Reading a minibinder's interface with flavodoxin

The target is flavodoxin from Pseudomonadota: MAKIGIFFGTDTGNTRKIAKQIKRQFDDELMAKPLNVNRTEVDDFMSYDFLILGTPTLGDGLLPGLSADAESESWEEFLPKLEEQSFEGKTIAIYGLGDQVTYPLEFINAVFFLHEFFEERGAKMVGYWPTEGYGFEESMAVDGDHFLGLALDLDNESMLTEERLAGWLASIAETFGLPASAASDAA

The starting design is a 66-residue minibinder: DEEERALDRLDPDDPDARAARRKYLRRRLRRADEAFRRAVAAYPPPGLALRIFRELFRDEIRGLSR

The site on the target mixes acidic residues, including D60, E106, E116, E119, E120, E138 and D143, with hydrophobic ones, including L62, F112, F113, M140 and L148. The binder meets it with its second and third helices. All structures and binding outcomes here are computed predictions, and none comes from an experiment.

Each variant is built on and compared with the current lead, which at first is the starting design. Substitutions are always in the binder, and target residues are labelled as such.

Problem: Pick the word for the R62A variant's predicted binding: stronger or weaker?

Solution: Neither; it is about equal, and the substitution is not kept. R62, in helix 3, rests against target E138 and forms a salt bridge with it, whereas alanine hardly reaches it. That charge pair appears dispensable in the starting design.

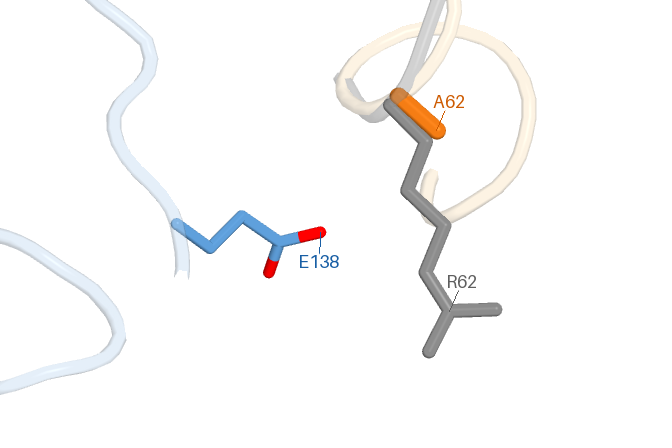
R62A beside target E138, with the old side chain in gray, the new one in orange and the target in blue. Dashes in these pictures mark polar contacts in a single prediction; some don't hold up in repeat predictions, and the text doesn't count them.

Problem: Is R54M a good idea or a bad idea for binding?

Solution: Neither, really. Predicted binding holds steady, so the current lead stays. This helix 3 arginine gives up its salt bridge to target E106, and methionine lies against target E106 and M140. Nearby, L50 gains contact with target F113, while R51 stops packing against target D60. New packing may offset the lost charge pair.

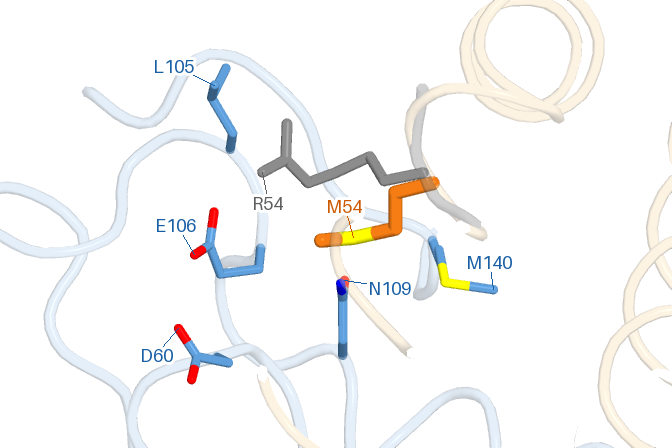
R54M among target D60, L105, E106, N109 and M140.

Problem: Should R26E be avoided?

Solution: Yes, predicted binding drops sharply, and the variant is discarded. From helix 2, R26 lies against target F112, E116 and L148 and forms salt bridges with target E116, E119 and D143. The variant cannot be placed reliably on the target. Glutamate probably turns attraction to this acidic cluster into repulsion.

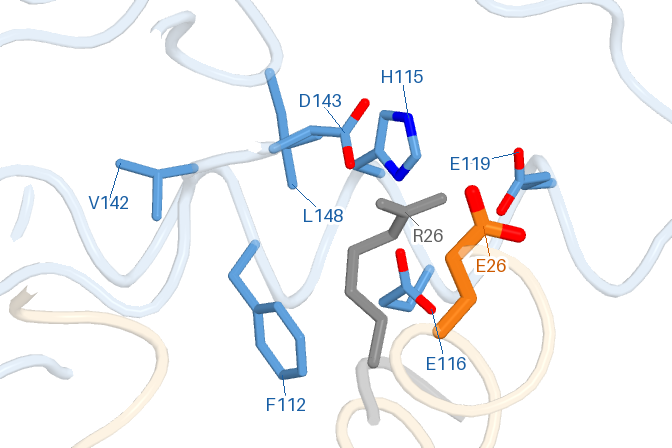
R26E laid onto the earlier design's pose, near target F112, E116, E119, D143 and L148.

Problem: Does S65M raise, lower or preserve binding to the target?

Solution: It is predicted to preserve it, and is not carried forward. S65, near the end of helix 3, only grazes target V142 and G144. Methionine reaches target F136 and V142, and L50 picks up contact with target D60, but the added packing brings no evident benefit.

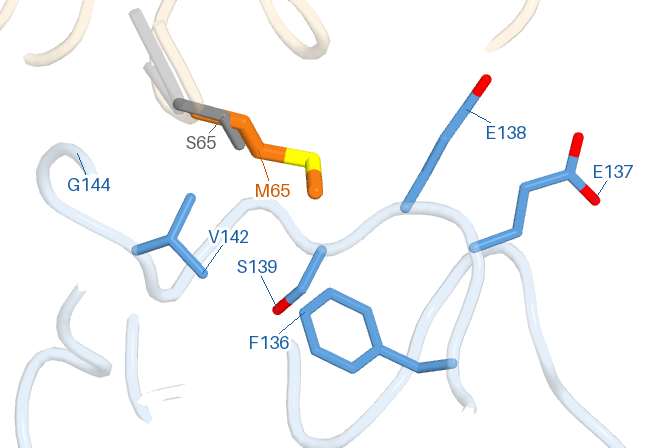
S65M with surrounding target residues, including F136, V142 and G144.

Problem: Weaker or stronger: the binder with L64H?

Solution: Much weaker in the prediction, so leucine stays. L64, in helix 3, nestles against target M140 and V142, and its backbone hydrogen-bonds to that of target G144. No dependable bound structure emerges with histidine. Its polar, flat ring is probably a poor match for this hydrophobic spot.

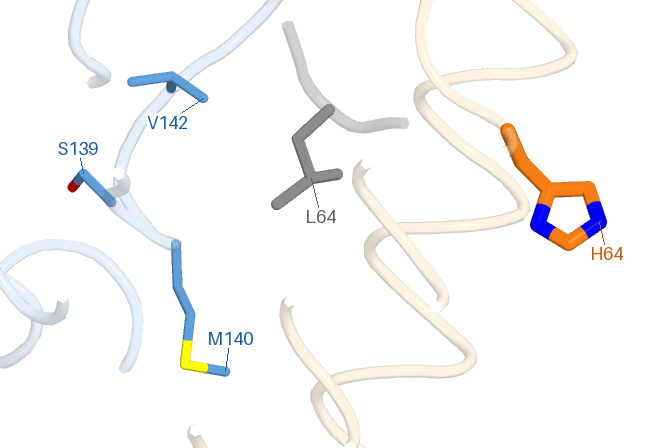
L64H laid onto the earlier design's pose, beside target S139, M140 and V142.

Problem: Which word fits binding with P46D, R54K and R58K together: stronger or weaker?

Solution: Weaker, as modelled, and none is kept. In helix 3 of the current lead, P46 sits against target L62 and S67, R54 pairs with target E106, and R58 brushes target E138. The variant's placement is uncertain. Both lysines retain a positive charge, which makes aspartate beside a hydrophobic residue a plausible culprit, but the effects cannot be separated.

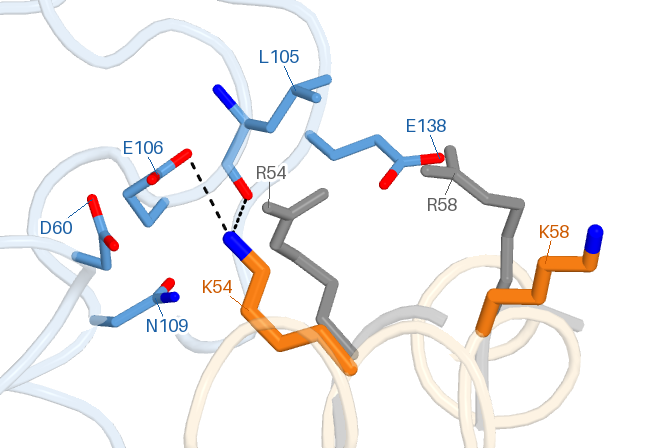
R54K and R58K with target D60, L105, E106, N109 and E138.

Problem: S65R: good idea or bad idea for binding?

Solution: Neither; computed binding hardly moves, and serine stays. Unlike serine, arginine extends across target F136 and V142 and hydrogen-bonds to the backbone of target E137. As with methionine, extra contacts from this position seem to count for little.

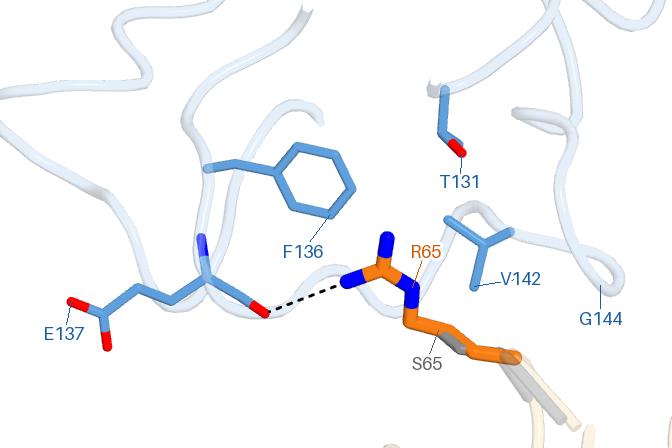
S65R with target T131, F136, E137, V142 and G144.

Problem: Should D33Y be avoided?

Solution: No, it greatly boosts predicted binding, and this variant becomes the current lead. Both the old and new residues touch target F113 from helix 2, so the likely difference is chemistry. Aspartate is costly to shield from water against a phenyl ring, whereas tyrosine offers a matching aromatic surface. The gain comes even though R51 loses its packing with target D60, and L64 with target V142.

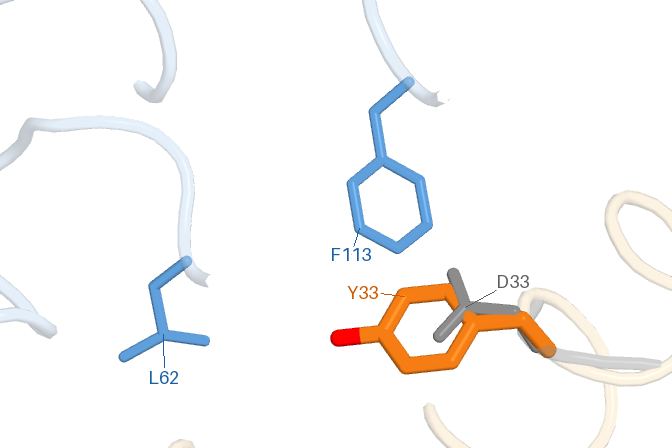
D33Y beside target L62 and F113.

Problem: Do D13N, R28K and L48E together raise, lower or preserve binding?

Solution: They raise predicted binding, and all three enter the current lead. Position 13, in a loop, and position 28, in helix 2, have no lasting target contact before or after. Position 48, in helix 3, only skims target D60 either way. The contacts do not explain the gain, and no single substitution can take credit.

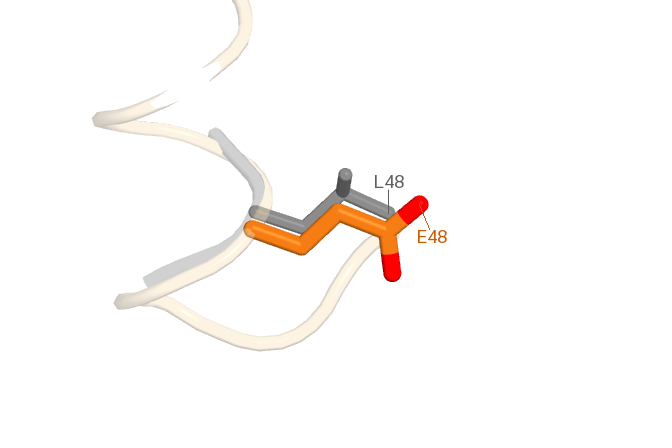
L48E, with no target residue close enough to be drawn.

Problem: Weaker or stronger: the binder with A32G?

Solution: Stronger, by prediction, and the glycine is carried forward. Neither residue makes a persistent target contact from this helix 2 position. Glycine usually destabilizes helices, and the contacts offer no reason for its advantage here.

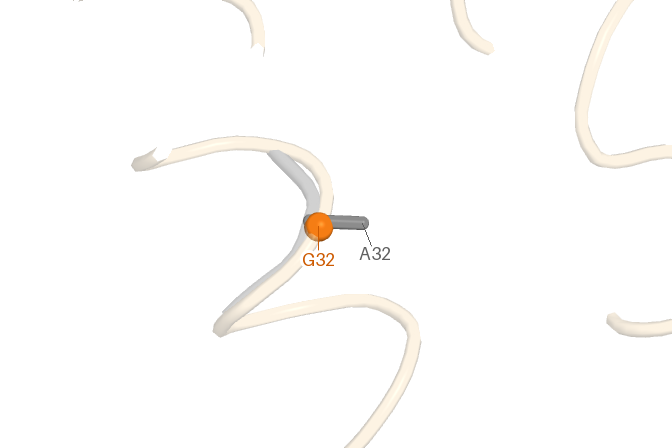
A32G, with no target residue near enough to show.

Problem: Pick the word for the I61W variant's binding: stronger or weaker?

Solution: Far weaker, as computed, so isoleucine stays. Both side chains meet target M140 from helix 3, but with tryptophan, L50 loses contact with target L62. The bulky ring may shift the helix enough to disturb packing farther along it.

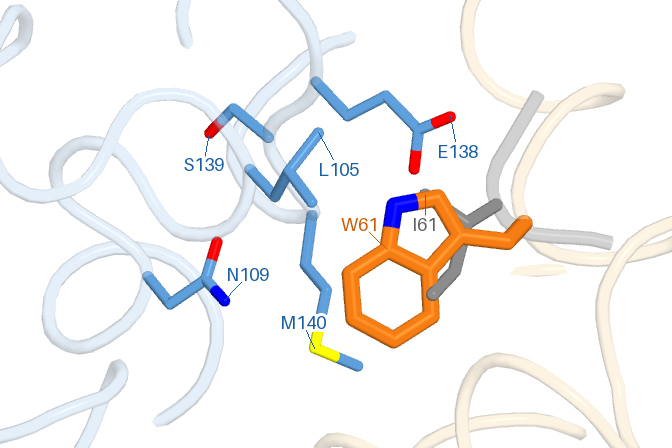
I61W among target L105, N109, E138, S139 and M140.

Problem: Is E34D a good or a bad idea for binding?

Solution: Neither, really; predicted binding is about level, and the current lead stands. The substitution shortens a helix 2 side chain while keeping its charge, and neither version engages the target consistently.

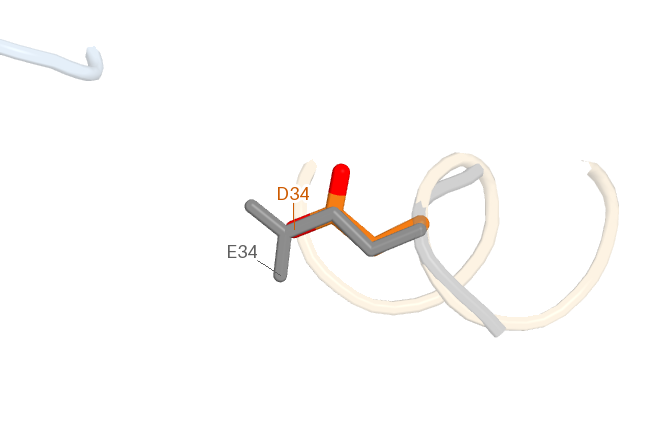
E34D, with no target residue within drawing range.

Problem: Should the combination of K23M, L50F and F53Q be avoided?

Solution: Yes, modelled binding falls steeply, and the set is dropped. Position 23, in helix 2, has no stable target contact either way. In helix 3, L50 now lies against target G61, L62 and F113, of which phenylalanine keeps only L62. Glutamine loses the faint touch of F53 on target M140.

Elsewhere, R26 stops packing against target E116 and L148, and P46 against target L62. New salt bridges from R30 to target E116 and from R37 to target E76 apparently do not compensate. The fit seems broadly disturbed, though no one substitution can be blamed.

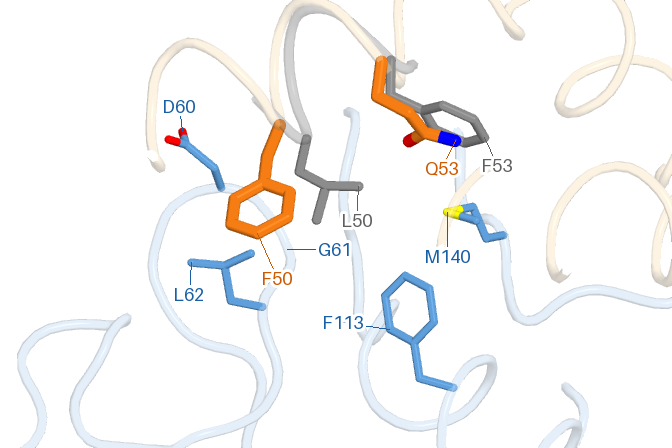
L50F and F53Q with target D60, G61, L62, F113 and M140.

Problem: Does R58V raise, lower or preserve binding?

Solution: It lowers predicted binding severely and is rejected. Although R58 only brushes target E138 in the starting design, it forms a salt bridge with it in the current lead. With valine, there is no trustworthy model of the complex. A short, uncharged side chain cannot make that bridge, and valine's low preference for helices may add to the cost.

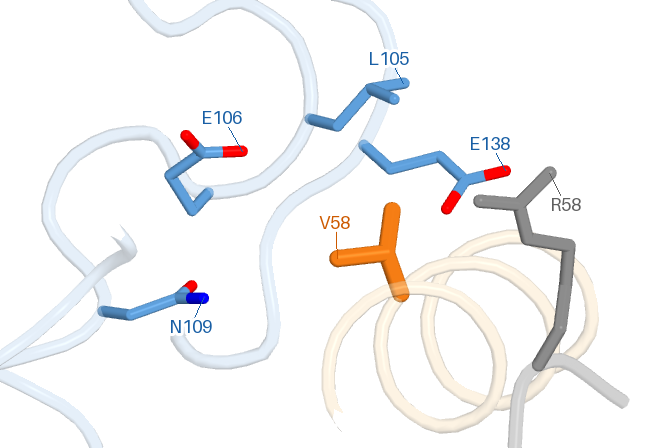
R58V laid onto the earlier design's pose, near target L105, E106, N109 and E138.

Problem: Weaker or stronger: the binder with R62E?

Solution: Weaker, the prediction says, and arginine stays. The salt bridge from R62 to target E138 gives way to a glancing contact, and R58 loses its bridge to the same residue. L50 also parts from target L62 and F113, while F53 gains target M140. Since alanine is tolerated here in the starting design, the harm probably comes from adding a negative charge more than from removing a positive one.

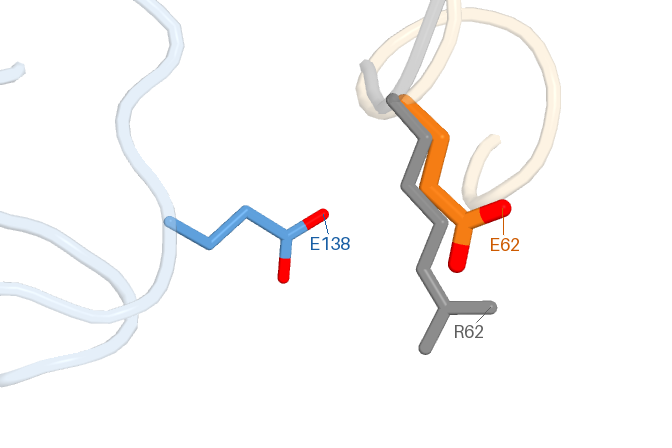
R62E beside target E138.

Problem: Which word describes the L50R variant's binding: stronger or weaker?

Solution: Weaker, as modelled, so it is not adopted. Arginine keeps leucine's contacts with target G61 and L62 and adds packing and a salt bridge with target D60. It loses target F113, however, and P46 comes away from target L62. Hydrophobic fit seems worth more here than another charge pair.

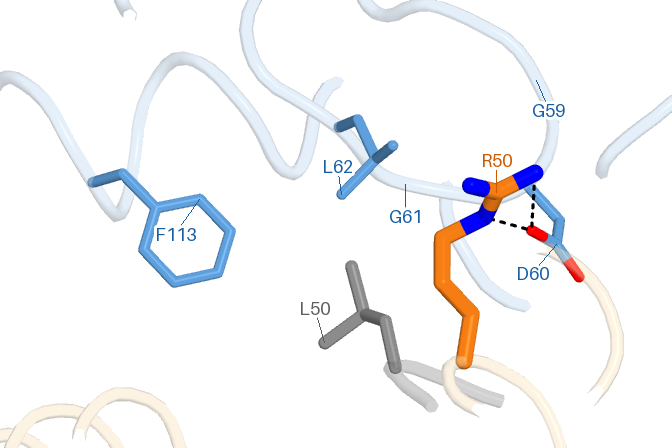
L50R among target G59, D60, G61, L62 and F113.

Problem: P44M: good idea or bad idea for binding?

Solution: Good idea; predicted affinity rises, and the variant becomes the current lead. This loop position makes no sustained target contact with either residue. Elsewhere, R54 gains packing with target M140, and L64 loses it with target V142. Replacing a rigid proline may let helix 3 settle differently, but the contacts give no direct explanation.

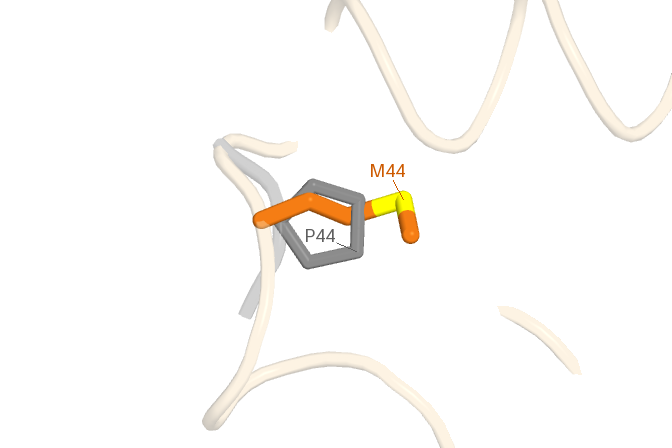
P44M, with no target residue close enough to appear.

Problem: Should the combination of G47N, E48D and L64R be avoided?

Solution: Yes, expected binding drops a long way, and these helix 3 substitutions are not kept. The binder sits differently on the target. Where G47 only grazes target D60 and L62, asparagine lies against target L62, L63 and E76 and hydrogen-bonds to target S67, E76 and the L63 backbone. Position 48 loses its light touch on target D60.

At position 64, arginine loses both the packing with target M140 and the backbone hydrogen bond to target G144. Given the L64H result, losing this leucine is a likely cause, although this variant does not isolate it.

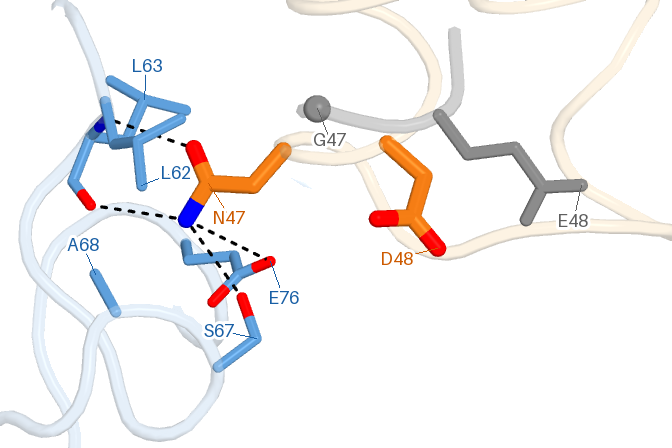
G47N and E48D, with the old binder laid onto the new pose, near target L62, L63, S67, A68 and E76.

The best design overall carries D13N, R28K, A32G, D33Y, P44M and L48E. It is predicted to bind far better than the starting design, and its interface is modelled with confidence.

Its sequence is: DEEERALDRLDPNDPDARAARRKYLRRKLRRGYEAFRRAVAAYMPPGEALRIFRELFRDEIRGLSR

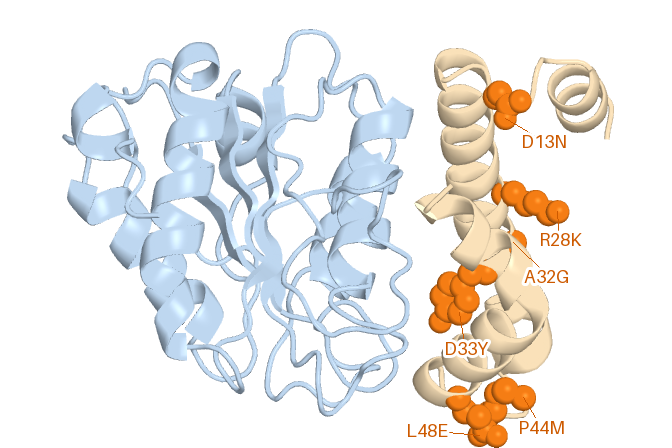
The whole final complex, with the target in pale blue, the binder in pale orange and the side chains that differ from the start as orange spheres.

For this target, the predictions favor positive side chains facing its acidic residues and well-fitted hydrophobic ones facing its nonpolar patches. On helix 2, that means arginine at 26 for target E116, E119 and D143, and tyrosine at 33 for target F113. R30 also pairs with target E120, though its importance is untested. On helix 3, they favor arginine at 58 for target E138, leucine at 50 for target G61, L62 and F113, and medium-sized aliphatic residues at 61 and 64 for target M140. P46 adds packing against target L62 and S67.

Positions 54, 62 and 65 appear more forgiving, at least in the starting design. The predictions also favor A32G, P44M and the group of D13N, R28K and L48E, for reasons the contacts leave open. They argue against negative charge at 26 or 62, valine at 58, a bulky ring at 61, and polar or charged replacements for the leucines at 50 and 64.